Reading an antibody interface with UPF0235 protein NMYAN_140022

A lone tryptophan sits in a loop near the N terminus of UPF0235 protein NMYAN_140022, from Pseudomonadota. This protein is the target, and the binder is an antibody Fv. Every structure and outcome here is a computed prediction, untested by experiment.

Target sequence: MSWYRIDQNDNLILTLYIQPGARHTEPAGLHGNALKIRLSASPIEGRANKALLKFLAERFQVPLCQVSIKQGEHSRRKIVEILHPAVAPQALLAERSS

Starting design: VH: QVQLVQSGAEVKKPGASVKVSCKASGYTFTHRALEWVRQAPRQGLEWMGEIVPGNGKEELNQKFKDRVTMTRDTSTSTVYMELSSLRSEDTAVYYCARFSLRLGHRYWGQGTLVTVSS VL: DIVMTQTPLSLSVTPGQPASISCRSSQSLLLAGYPKFLYWYLHKPGQPPQLLIYEYSNRVSGVPDRFSGSGSGTDFTLKISRVEAEDVGVYYCMQDTATSITFGGGTKVEIK

Predicted complex (target, then binder):
């Protein structure tokens, strides 16, 4: 049981657990089989989702239109699809140096 | 049937530059990063960096950061790696490679021998 | 940069006998609690490198089950339970933390 899987079309499917209201957006270990993401965004529903999708698009080097929430739009636990990610899943876990 | 076809072998003098091309086919060029890896005759494999063709963004090995430039031409589905200020230690076979999310495989070009000799 | 140190530099193995290759990283390969970023390649003469093991212990489809990977944080091992003639080549470990990719120095495996 992993926080990601690759479908038959080479798209990436993520299982995420989202904590809004953090100072910085960053991965934060596992929550069950989900990857926990602390999210630097207001917990207001639409804003948190937009911030998440933007973060993922940047990390996977894809346009925002290739990132979508498939399940859990109103939930902390979300299934997110990345169409044709340019880089491997470990890019989500990498820390950027300053 | 992903295919990466590289430019031919080159002989260069120390201090010159070399530019190796890698033409991709069999997939949508902008969907995956392309990487460069080299192997010197008495040394192991060495990752040089990668370029995302969709936006041109590079991630380079710090060892090469000042001497390597990676570019792409989306109209010809080709990436380029240019290594400047060549030394004899840069004599190697240079490979381009494309990451595959399924199974963790990489697709490899055929390699390009670059020989640096005085 | 994360330095990957492989031992031994070479092995000469009687066919059917086991082989063990060690790889040590200069820093932990755990990233957000995941020790998944270690790979093993085989490079045979005249061929591009072939991935054998991804995420330190998972065999790529089609790789024989005589190959196994194990390890923790900084210490990783590739084992070949019964070396065969087709296993000749140079074996590399590789780490990929997404902002840095480095290979070990290689271990040449030969048949006696």
């Amino acid at each position: 049981m992993s926080w990601y899987r690759i479908d038959q079309n080479d798209n990436l499917i993520l299982t995420l657990y989202i904590q809004p209201g953090a100072r910085h957006t960053e991965p934060a270990g596992l929550h069950g089989n989900a990857l926990k993401i602390r999210l630097s965004a207001s917990p207001i529903e639409g804003r948190a989702n937009k911030a998440l999708l933007k973060f993922l698009a940047e990390r996977f080097q894809v346009p925002l239109c290739q990132v979508s929430i498939k399940q859990g739009e109103h939930s902390r636990r979300k299934i997110v699809e990345i169409l044709h990610p340019a880089v491997a899943p470990q890019a989500l876990l990498a820390e950027r140096s300053s | 049937q992903v295919q990466l076809v590289q430019s031919g072998a080159e002989v260069k003098k120390p201090g010159a530059s070399v530019k190796v091309s890698c033409k991709a086919s069999g997939y949508t060029f902008t969907h995956r990063a392309l990487e460069w890896v080299r192997q010197a005759p008495r040394q192991g494999l060495e990752w040089m960096g990668e370029i995302v063709p969709g936006n041109g963004k590079e991630e380079l090995n710090q060892k090469f950061k000042d001497r390597v430039t990676m570019t792409r031409d989306t109209s010809t589905s080709t990436v380029y790696m240019e290594l400047s200020s060549l030394r004899s230690e840069d004599t190697a076979v240079y490979y381009c490679a494309r990451f595959s999310l399924r199974l963790g495989h990489r697709y490899w070009g055929q390699g390009t021998l670059v020989t640096v000799s005085s | 940069d994360i330095v990957m140190t492989q031992t031994p530099l070479s092995l000469s193995v009687t066919p059917g006998q086991p082989a063990s290759i060690s790889c040590r990283s200069s820093q932990s390969l755990l990233l957000a609690g995941y020790p998944k970023f270690l790979y093993w390649y085989l490079h045979k003469p005249g061929q591009p490198p072939q991935l054998l093991i991804y995420e330190y212990s998972n065999r790529v489809s089609g790789v024989p089950d005589r190959f196994s990977g194990s390890g923790s944080g900084t210490d990783f091992t590739l084992k070949i339970s019964r070396v065969e003639a087709e296993d000749v080549g140079v074996y590399y470990c590789m780490q990929d933390t997404a902002t840095s990719i480095t290979f070990g120095g290689g271990t040449k495996v030969e048949i006696k």

HC and LC mark the binder's heavy and light chains, and residues without either mark belong to the target. Numbering runs sequentially along each chain.

In which direction do HC Asn55 to Tyr and LC Ala32 to Glu push binding? Sharply downward, the prediction says. HC Asn55 in CDR-H2 starts with a hydrogen bond to Gln61, while LC Ala32 in CDR-L1 only grazes Gly29. The variant cannot be placed reliably on the target, so contacts cannot explain the drop.

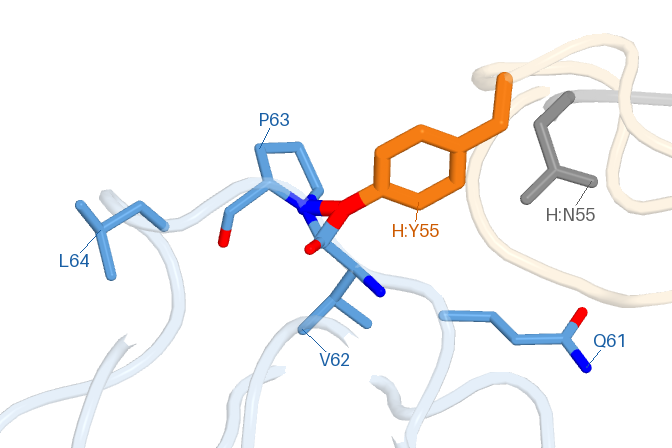
HC Asn55 to Tyr beside Gln61 and Val62, with the old side chain gray, the new one orange and target residues blue. These views use one predicted model apiece and draw its polar contacts as dashes; a bond that most other predictions lack is treated as absent in the text.

What do you predict LC Leu31 to Asp and LC Phe37 to Tyr do to complex formation? It is predicted to be strongly disfavoured. Both original CDR-L1 residues rest against Leu93, on a helix. Added polarity may suit that greasy patch poorly, though no dependable pose emerges to show it.

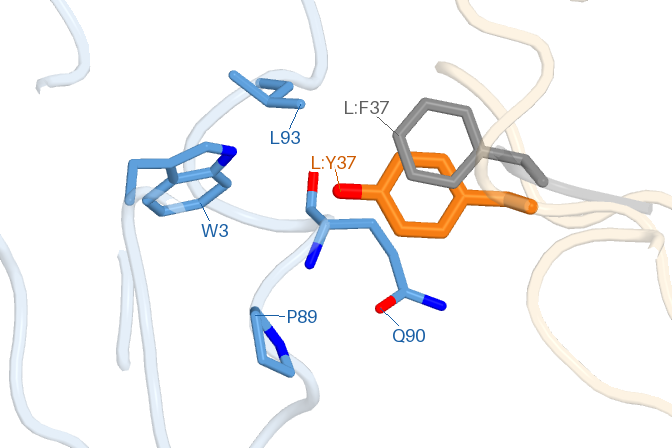
LC Phe37 to Tyr, overlaid on the earlier pose, near Gln90 and Leu93.

Is the variant with HC Arg32 to Asp and LC Ala32 to Arg a stronger binder than the best design so far? No, it is predicted to be far weaker. HC Arg32 in CDR-H1 forms a salt bridge with Asp10 and hydrogen bonds to the Asp10 and Pro85 backbones. Aspartate could repel Asp10, but its placement is uncertain.

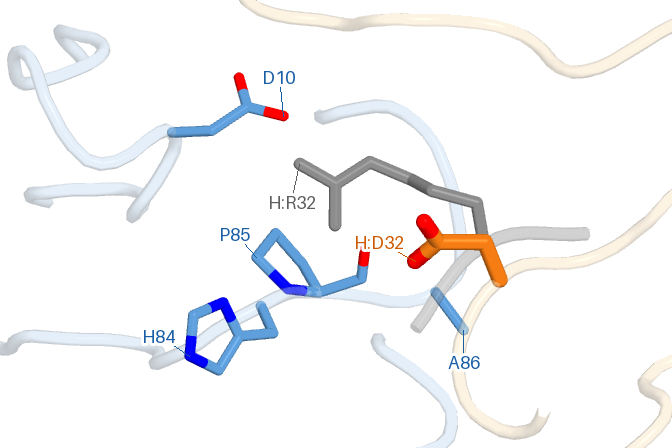
HC Arg32 to Asp, overlaid on the earlier pose, near Asp10 and Pro85.

Is binding better, worse or the same with HC Val52 to Tyr and LC Ala32 to Ser? Much worse, as modelled. HC Val52 fits against Gln61 and Ala86, where a large ring might be crowded. Without a trustworthy pose, that remains a guess.

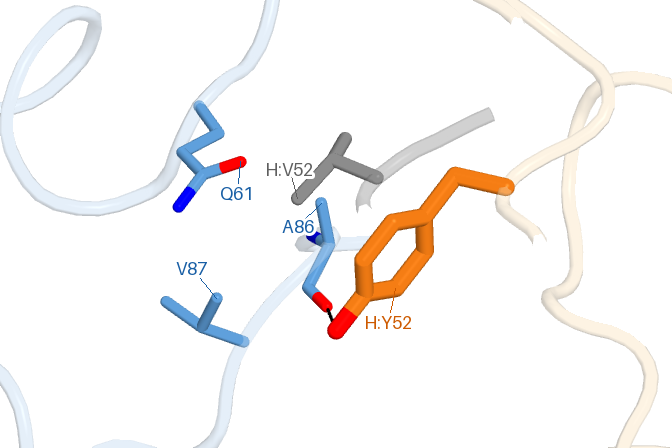
HC Val52 to Tyr near Gln61, Ala86 and Val87.

Is binding preserved with HC Arg102 to Glu and LC Leu31 to Val? No, predicted binding falls steeply. HC Arg102 in CDR-H3 donates hydrogen bonds to the Asp7 and Gln8 backbones, which a glutamate side chain cannot do, and valine may fall short of Leu93. The new contacts are unresolved.

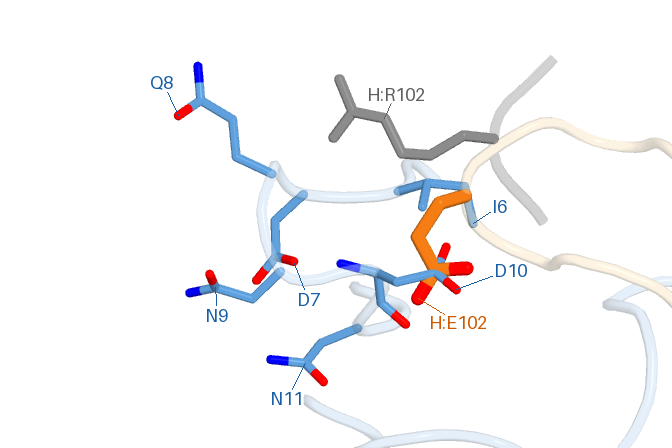
HC Arg102 to Glu, overlaid on the earlier pose, near Asp7 and Gln8.

Which way does binding move with HC Arg32 to Tyr, HC Phe99 to Leu, LC Leu31 to Tyr and LC Tyr34 to Val? Far downward in the prediction. The edits remove the charge facing Asp10 and reshape side chains touching Ala88, Leu93 and Leu30. No clear pose results, and their effects cannot be separated.

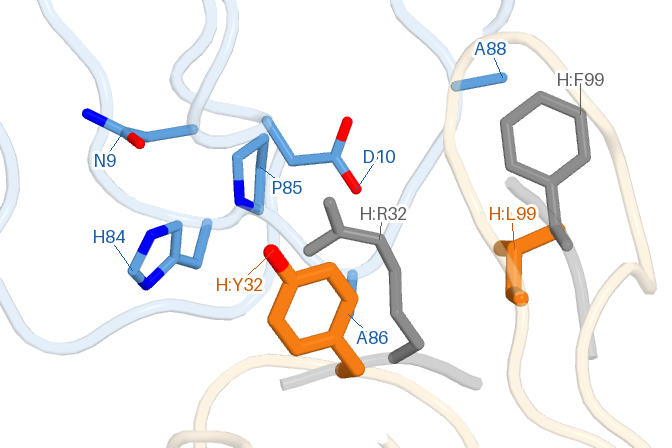
HC Arg32 to Tyr and HC Phe99 to Leu near Asp10, Pro85 and Ala88.

How should HC Lys57 to Thr and HC Arg102 to Ser affect complex formation? It is predicted to be heavily disfavoured. The first edit removes a like charge near the target's Arg96, while the second shortens the side chain reaching Asp7 and Gln8. That loss may outweigh any relief, though the variant's geometry is unsettled.

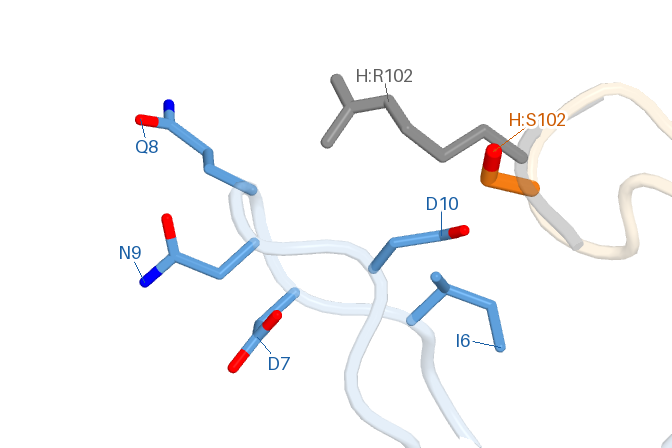
HC Arg102 to Ser, overlaid on the earlier pose, near Asp7 and Gln8.

Do HC Arg32 to Ile and LC Asp96 to Glu make a stronger binder? No, a far weaker one is predicted. Isoleucine cannot form the Asp10 salt bridge, and lengthening LC Asp96 in CDR-L3 may disturb its hydrogen bond to Gln90. There is no reliable pose to check either idea.

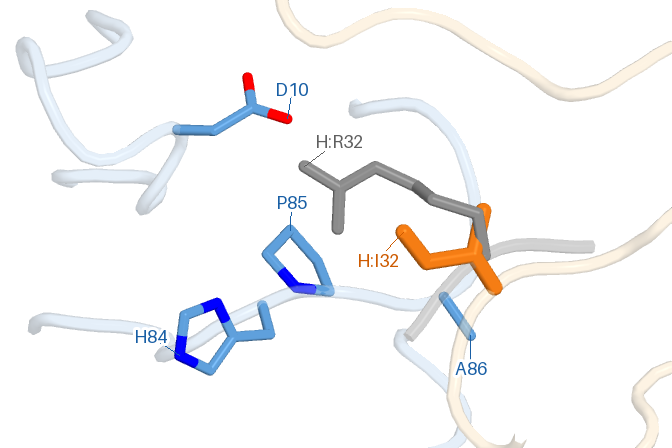
HC Arg32 to Ile, overlaid on the earlier pose, near Asp10 and His84.

Do HC His31 to Tyr, HC Val52 to Leu, HC Asn55 to His and LC Leu31 to Tyr leave binding better, worse or the same? Far worse, by computation. Each enlarges a side chain already touching the target, at His84, Ala86, Gln61 and Leu93 respectively. Crowding is plausible, but the modelled arrangement is too doubtful to tell.

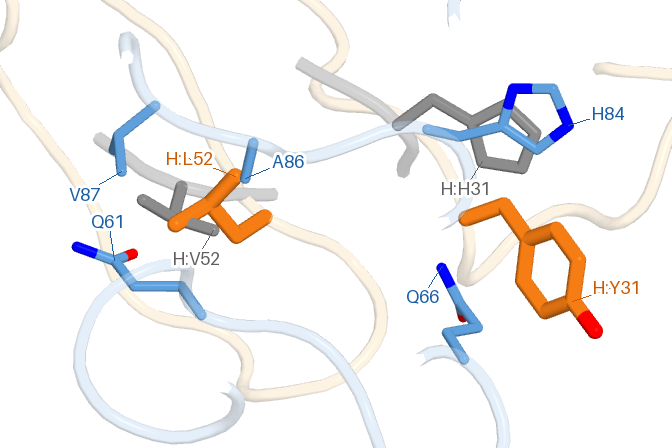
HC His31 to Tyr and HC Val52 to Leu near Gln61, His84 and Ala86.

Does binding hold up under LC Phe37 to Tyr and LC Glu55 to Asp? No, it is predicted to be greatly reduced. One edit adds a hydroxyl near Gln90 and Leu93, and the other shortens the CDR-L2 side chain that hydrogen bonds to Tyr4. With the variant's position in doubt, the cause stays open.

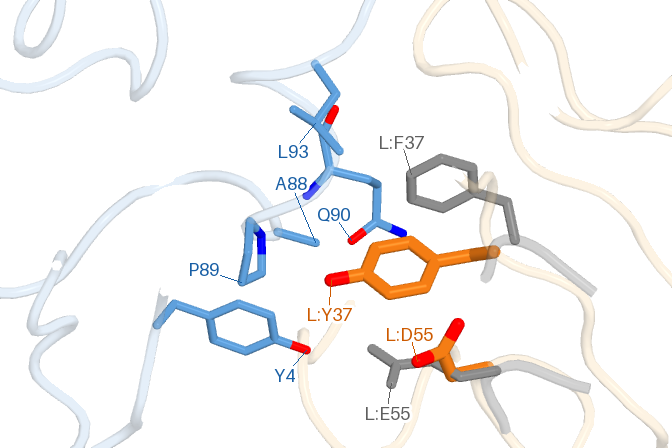
LC Phe37 to Tyr and LC Glu55 to Asp, overlaid on the earlier pose, near Tyr4, Gln90 and Leu93.

Where do HC Ala33 to Gly, HC Val52 to Ala, LC Leu31 to Arg and LC Glu55 to Asp send binding? A long way down, as modelled. Glycine may loosen the backbone that bonds to Ala86, alanine offers less packing, arginine brings charge toward Leu93, and aspartate may miss Tyr4. No settled pose distinguishes these possibilities.

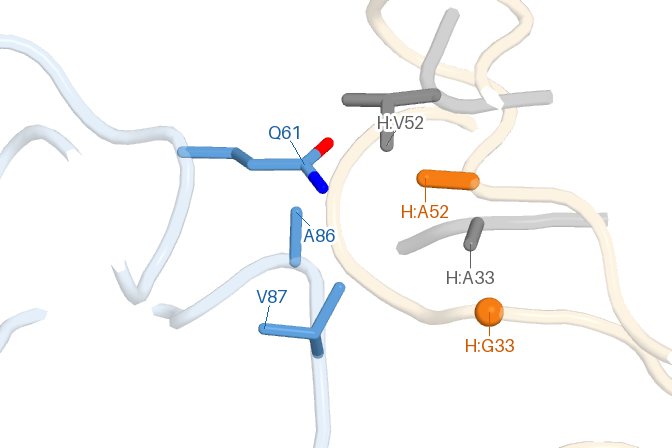
HC Val52 to Ala and HC Ala33 to Gly near Gln61, Ala86 and Val87.

What becomes of complex formation with HC Glu59 to Tyr and HC Phe99 to Tyr? It is predicted to be strongly disfavoured. HC Glu59 only brushes the target's Arg96, and HC Phe99 lies against Ala88. Losing a complementary charge or burying a hydroxyl could be costly, but the new contacts cannot be trusted.

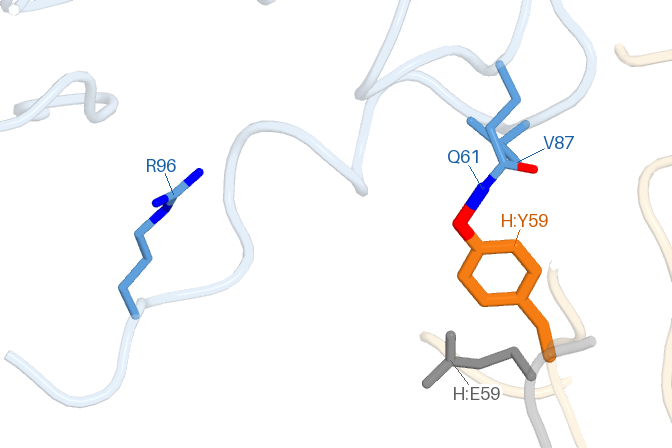
HC Glu59 to Tyr near the target's Gln61, Val87 and Arg96.

Is the variant with HC Arg32 to Pro and HC Glu50 to Tyr a stronger binder? Yes, it is predicted to be stronger. Proline gives up the bonds to Asp10 and Pro85 and merely skims Ala86. In CDR-H2, however, HC Tyr50 hydrogen bonds to Gln61 and presses against Val87, which glutamate hardly reached, and LC Tyr34 gains contact with Ser2. These gains may outweigh the lost salt bridge. Both edits carry forward.

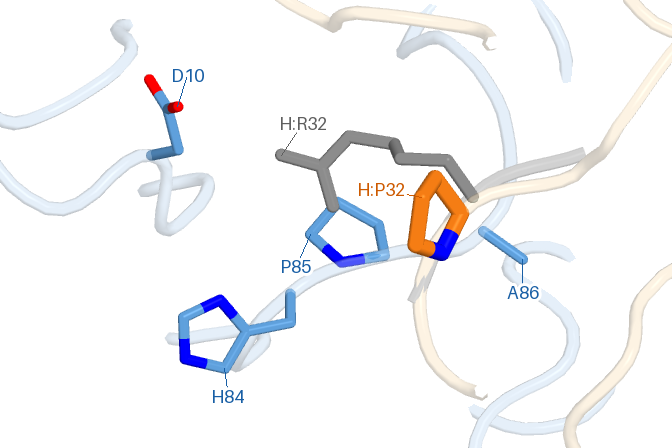
HC Arg32 to Pro near Asp10, His84, Pro85 and Ala86.

Is a variant with HC Pro32 to Arg, HC Asn55 to Tyr, LC Ala32 to Glu and LC Asp96 to Arg better, worse or the same as the best design so far? Far better in predicted binding. The pose shifts, and HC Arg32 regains the Asp10 salt bridge and bonds to His84. HC Tyr55 lies against Gln61 and Val62, where asparagine made only slight contact. LC Glu32 trades alanine's contact with Leu30 for packing against Trp3 and Tyr4 and a hydrogen bond to Trp3. LC Arg96, replacing an aspartate that by now only grazes Gln90, bonds to the Ala86 backbone and, through its own backbone, to Gln90.

Elsewhere HC Glu59 gains a bond to Gln61, while HC Ala33 loses its bond to Ala86. All four edits are kept. Two of them also make up the first variant, so their value seems to depend on the surrounding residues.

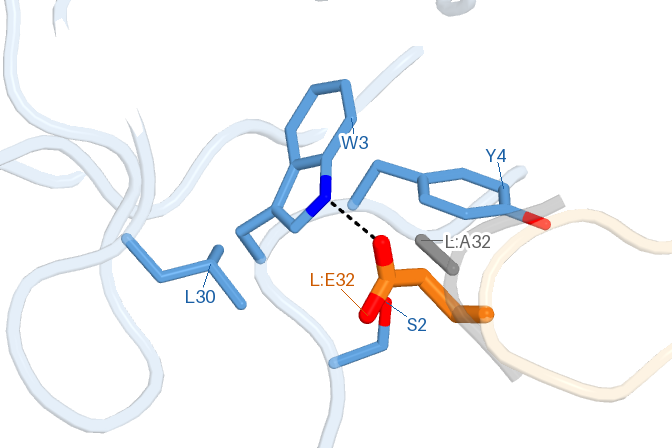
LC Ala32 to Glu, with the old binder overlaid on the new pose, near Ser2, Trp3, Tyr4 and Leu30.

Is binding preserved with HC Tyr50 to Glu and LC Ala98 to Gln? No, it is predicted to be reduced. HC Glu50 loses tyrosine's bond to Gln61 and most of its packing. LC Ala98 sits against Gln90 and Ala91 with a backbone-to-backbone bond to Ala88, whereas glutamine holds no lasting contact, perhaps because it is too large. Neither edit is kept.

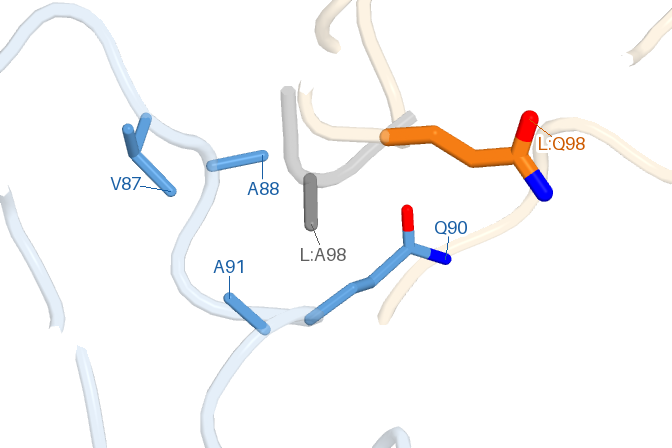
LC Ala98 to Gln near Ala88, Gln90 and Ala91.

In which direction do HC Glu59 to Arg and LC Glu32 to Ala push binding? Downward, by prediction. HC Arg59 touches Gln61 without glutamate's hydrogen bond, LC Ala32 lets go of Trp3, and LC Ala98 loses its bond to Ala88. Either edit could be responsible, and both are dropped.

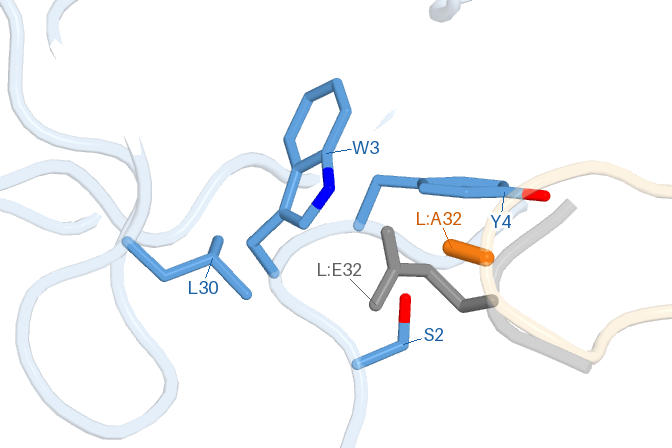
LC Glu32 to Ala near Ser2, Trp3 and Tyr4.

What do you expect HC His31 to Ser and HC Tyr50 to Glu to do to complex formation? It is predicted to be favoured. Where histidine leans on Gln66, HC Ser31 bonds to it through its backbone. HC Glu50 again makes only faint contact, while HC Leu101 and LC Arg96 gain packing against Ala86. Both edits carry forward. Tyrosine thus appears dispensable in this pose, which points to LC Gln98 as the likelier problem in the earlier pairing.

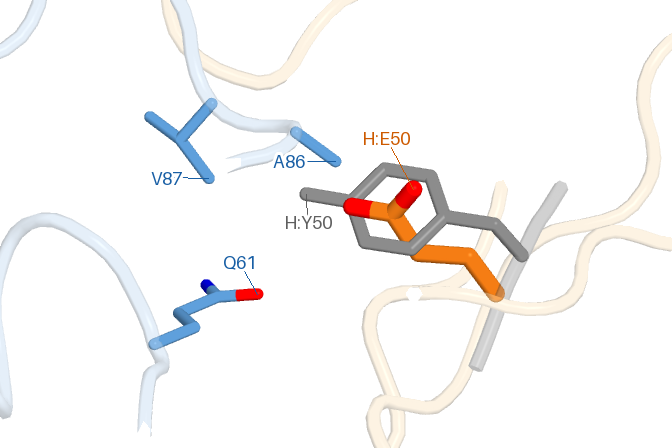
HC Tyr50 to Glu near Gln61, Ala86 and Val87.

Do HC Tyr55 to Asn, HC Glu59 to Arg, LC Glu32 to Ala and LC Ala98 to Gln give a stronger binder? No, it is predicted to be far weaker. HC Asn55 scarcely reaches Gln61, and HC Arg59 bonds to Gln61 but forfeits a salt bridge with the target's Arg96. LC Ala32 leaves the Trp3 patch, and LC Gln98 loses the backbone bonds to Ala88 and Gln90. The losses probably add up, and the variant is set aside.

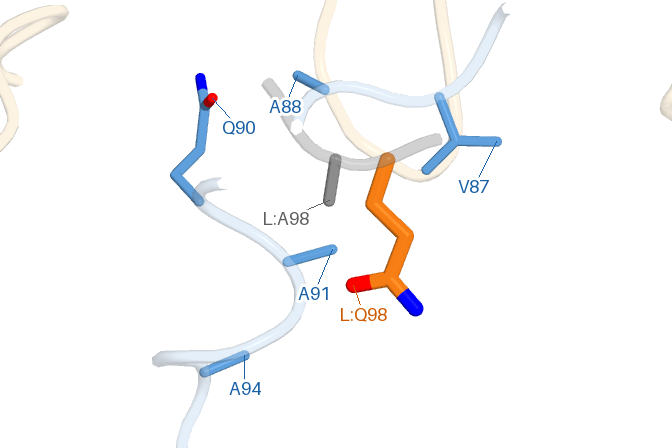
LC Ala98 to Gln near Val87, Ala88, Gln90 and Ala91.

The best design overall differs from the start by HC His31 to Ser, HC Asn55 to Tyr, LC Ala32 to Glu and LC Asp96 to Arg. It is predicted to bind far better than the start, with a confidently modelled interface.

Final design: VH: QVQLVQSGAEVKKPGASVKVSCKASGYTFTSRALEWVRQAPRQGLEWMGEIVPGYGKEELNQKFKDRVTMTRDTSTSTVYMELSSLRSEDTAVYYCARFSLRLGHRYWGQGTLVTVSS VL: DIVMTQTPLSLSVTPGQPASISCRSSQSLLLEGYPKFLYWYLHKPGQPPQLLIYEYSNRVSGVPDRFSGSGSGTDFTLKISRVEAEDVGVYYCMQRTATSITFGGGTKVEIK

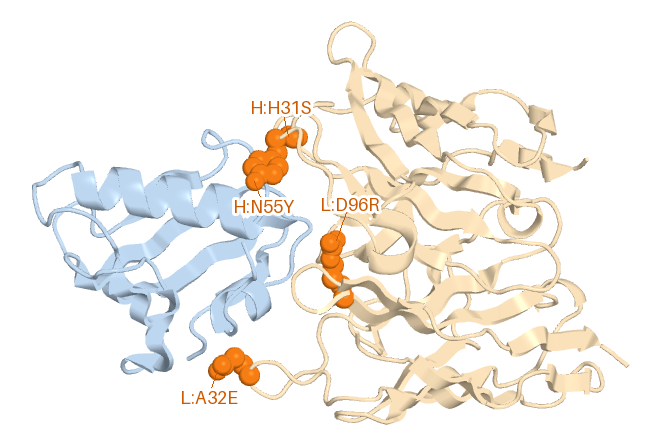
The whole final complex, with the target pale blue, the binder pale orange and side chains that differ from the start as orange spheres.

The predictions favour a binder that covers the target's stretch from Pro85 to Ala91, along with Ile6 and Tyr4, using the nonpolar side chains of HC Phe99, HC Leu101, LC Leu31 and LC Phe37. Hydrogen bonds to the target's backbone secure that stretch, with a long donor at LC Arg96 reaching Ala86 and a small residue at LC Ala98 lying close against Ala88.

Around this centre, they favour glutamate at LC 32 against Trp3, an aromatic ring at HC 55 against Gln61 and Val62, and serine at HC 31 beside Gln66. Charges are matched, with HC Arg32 facing Asp10 and HC Glu59 facing the target's Arg96. They argue against bulk at LC 98, charge at LC 31, a positive residue at HC 59 and replacing HC Arg102, though each warning comes from edits made in combination.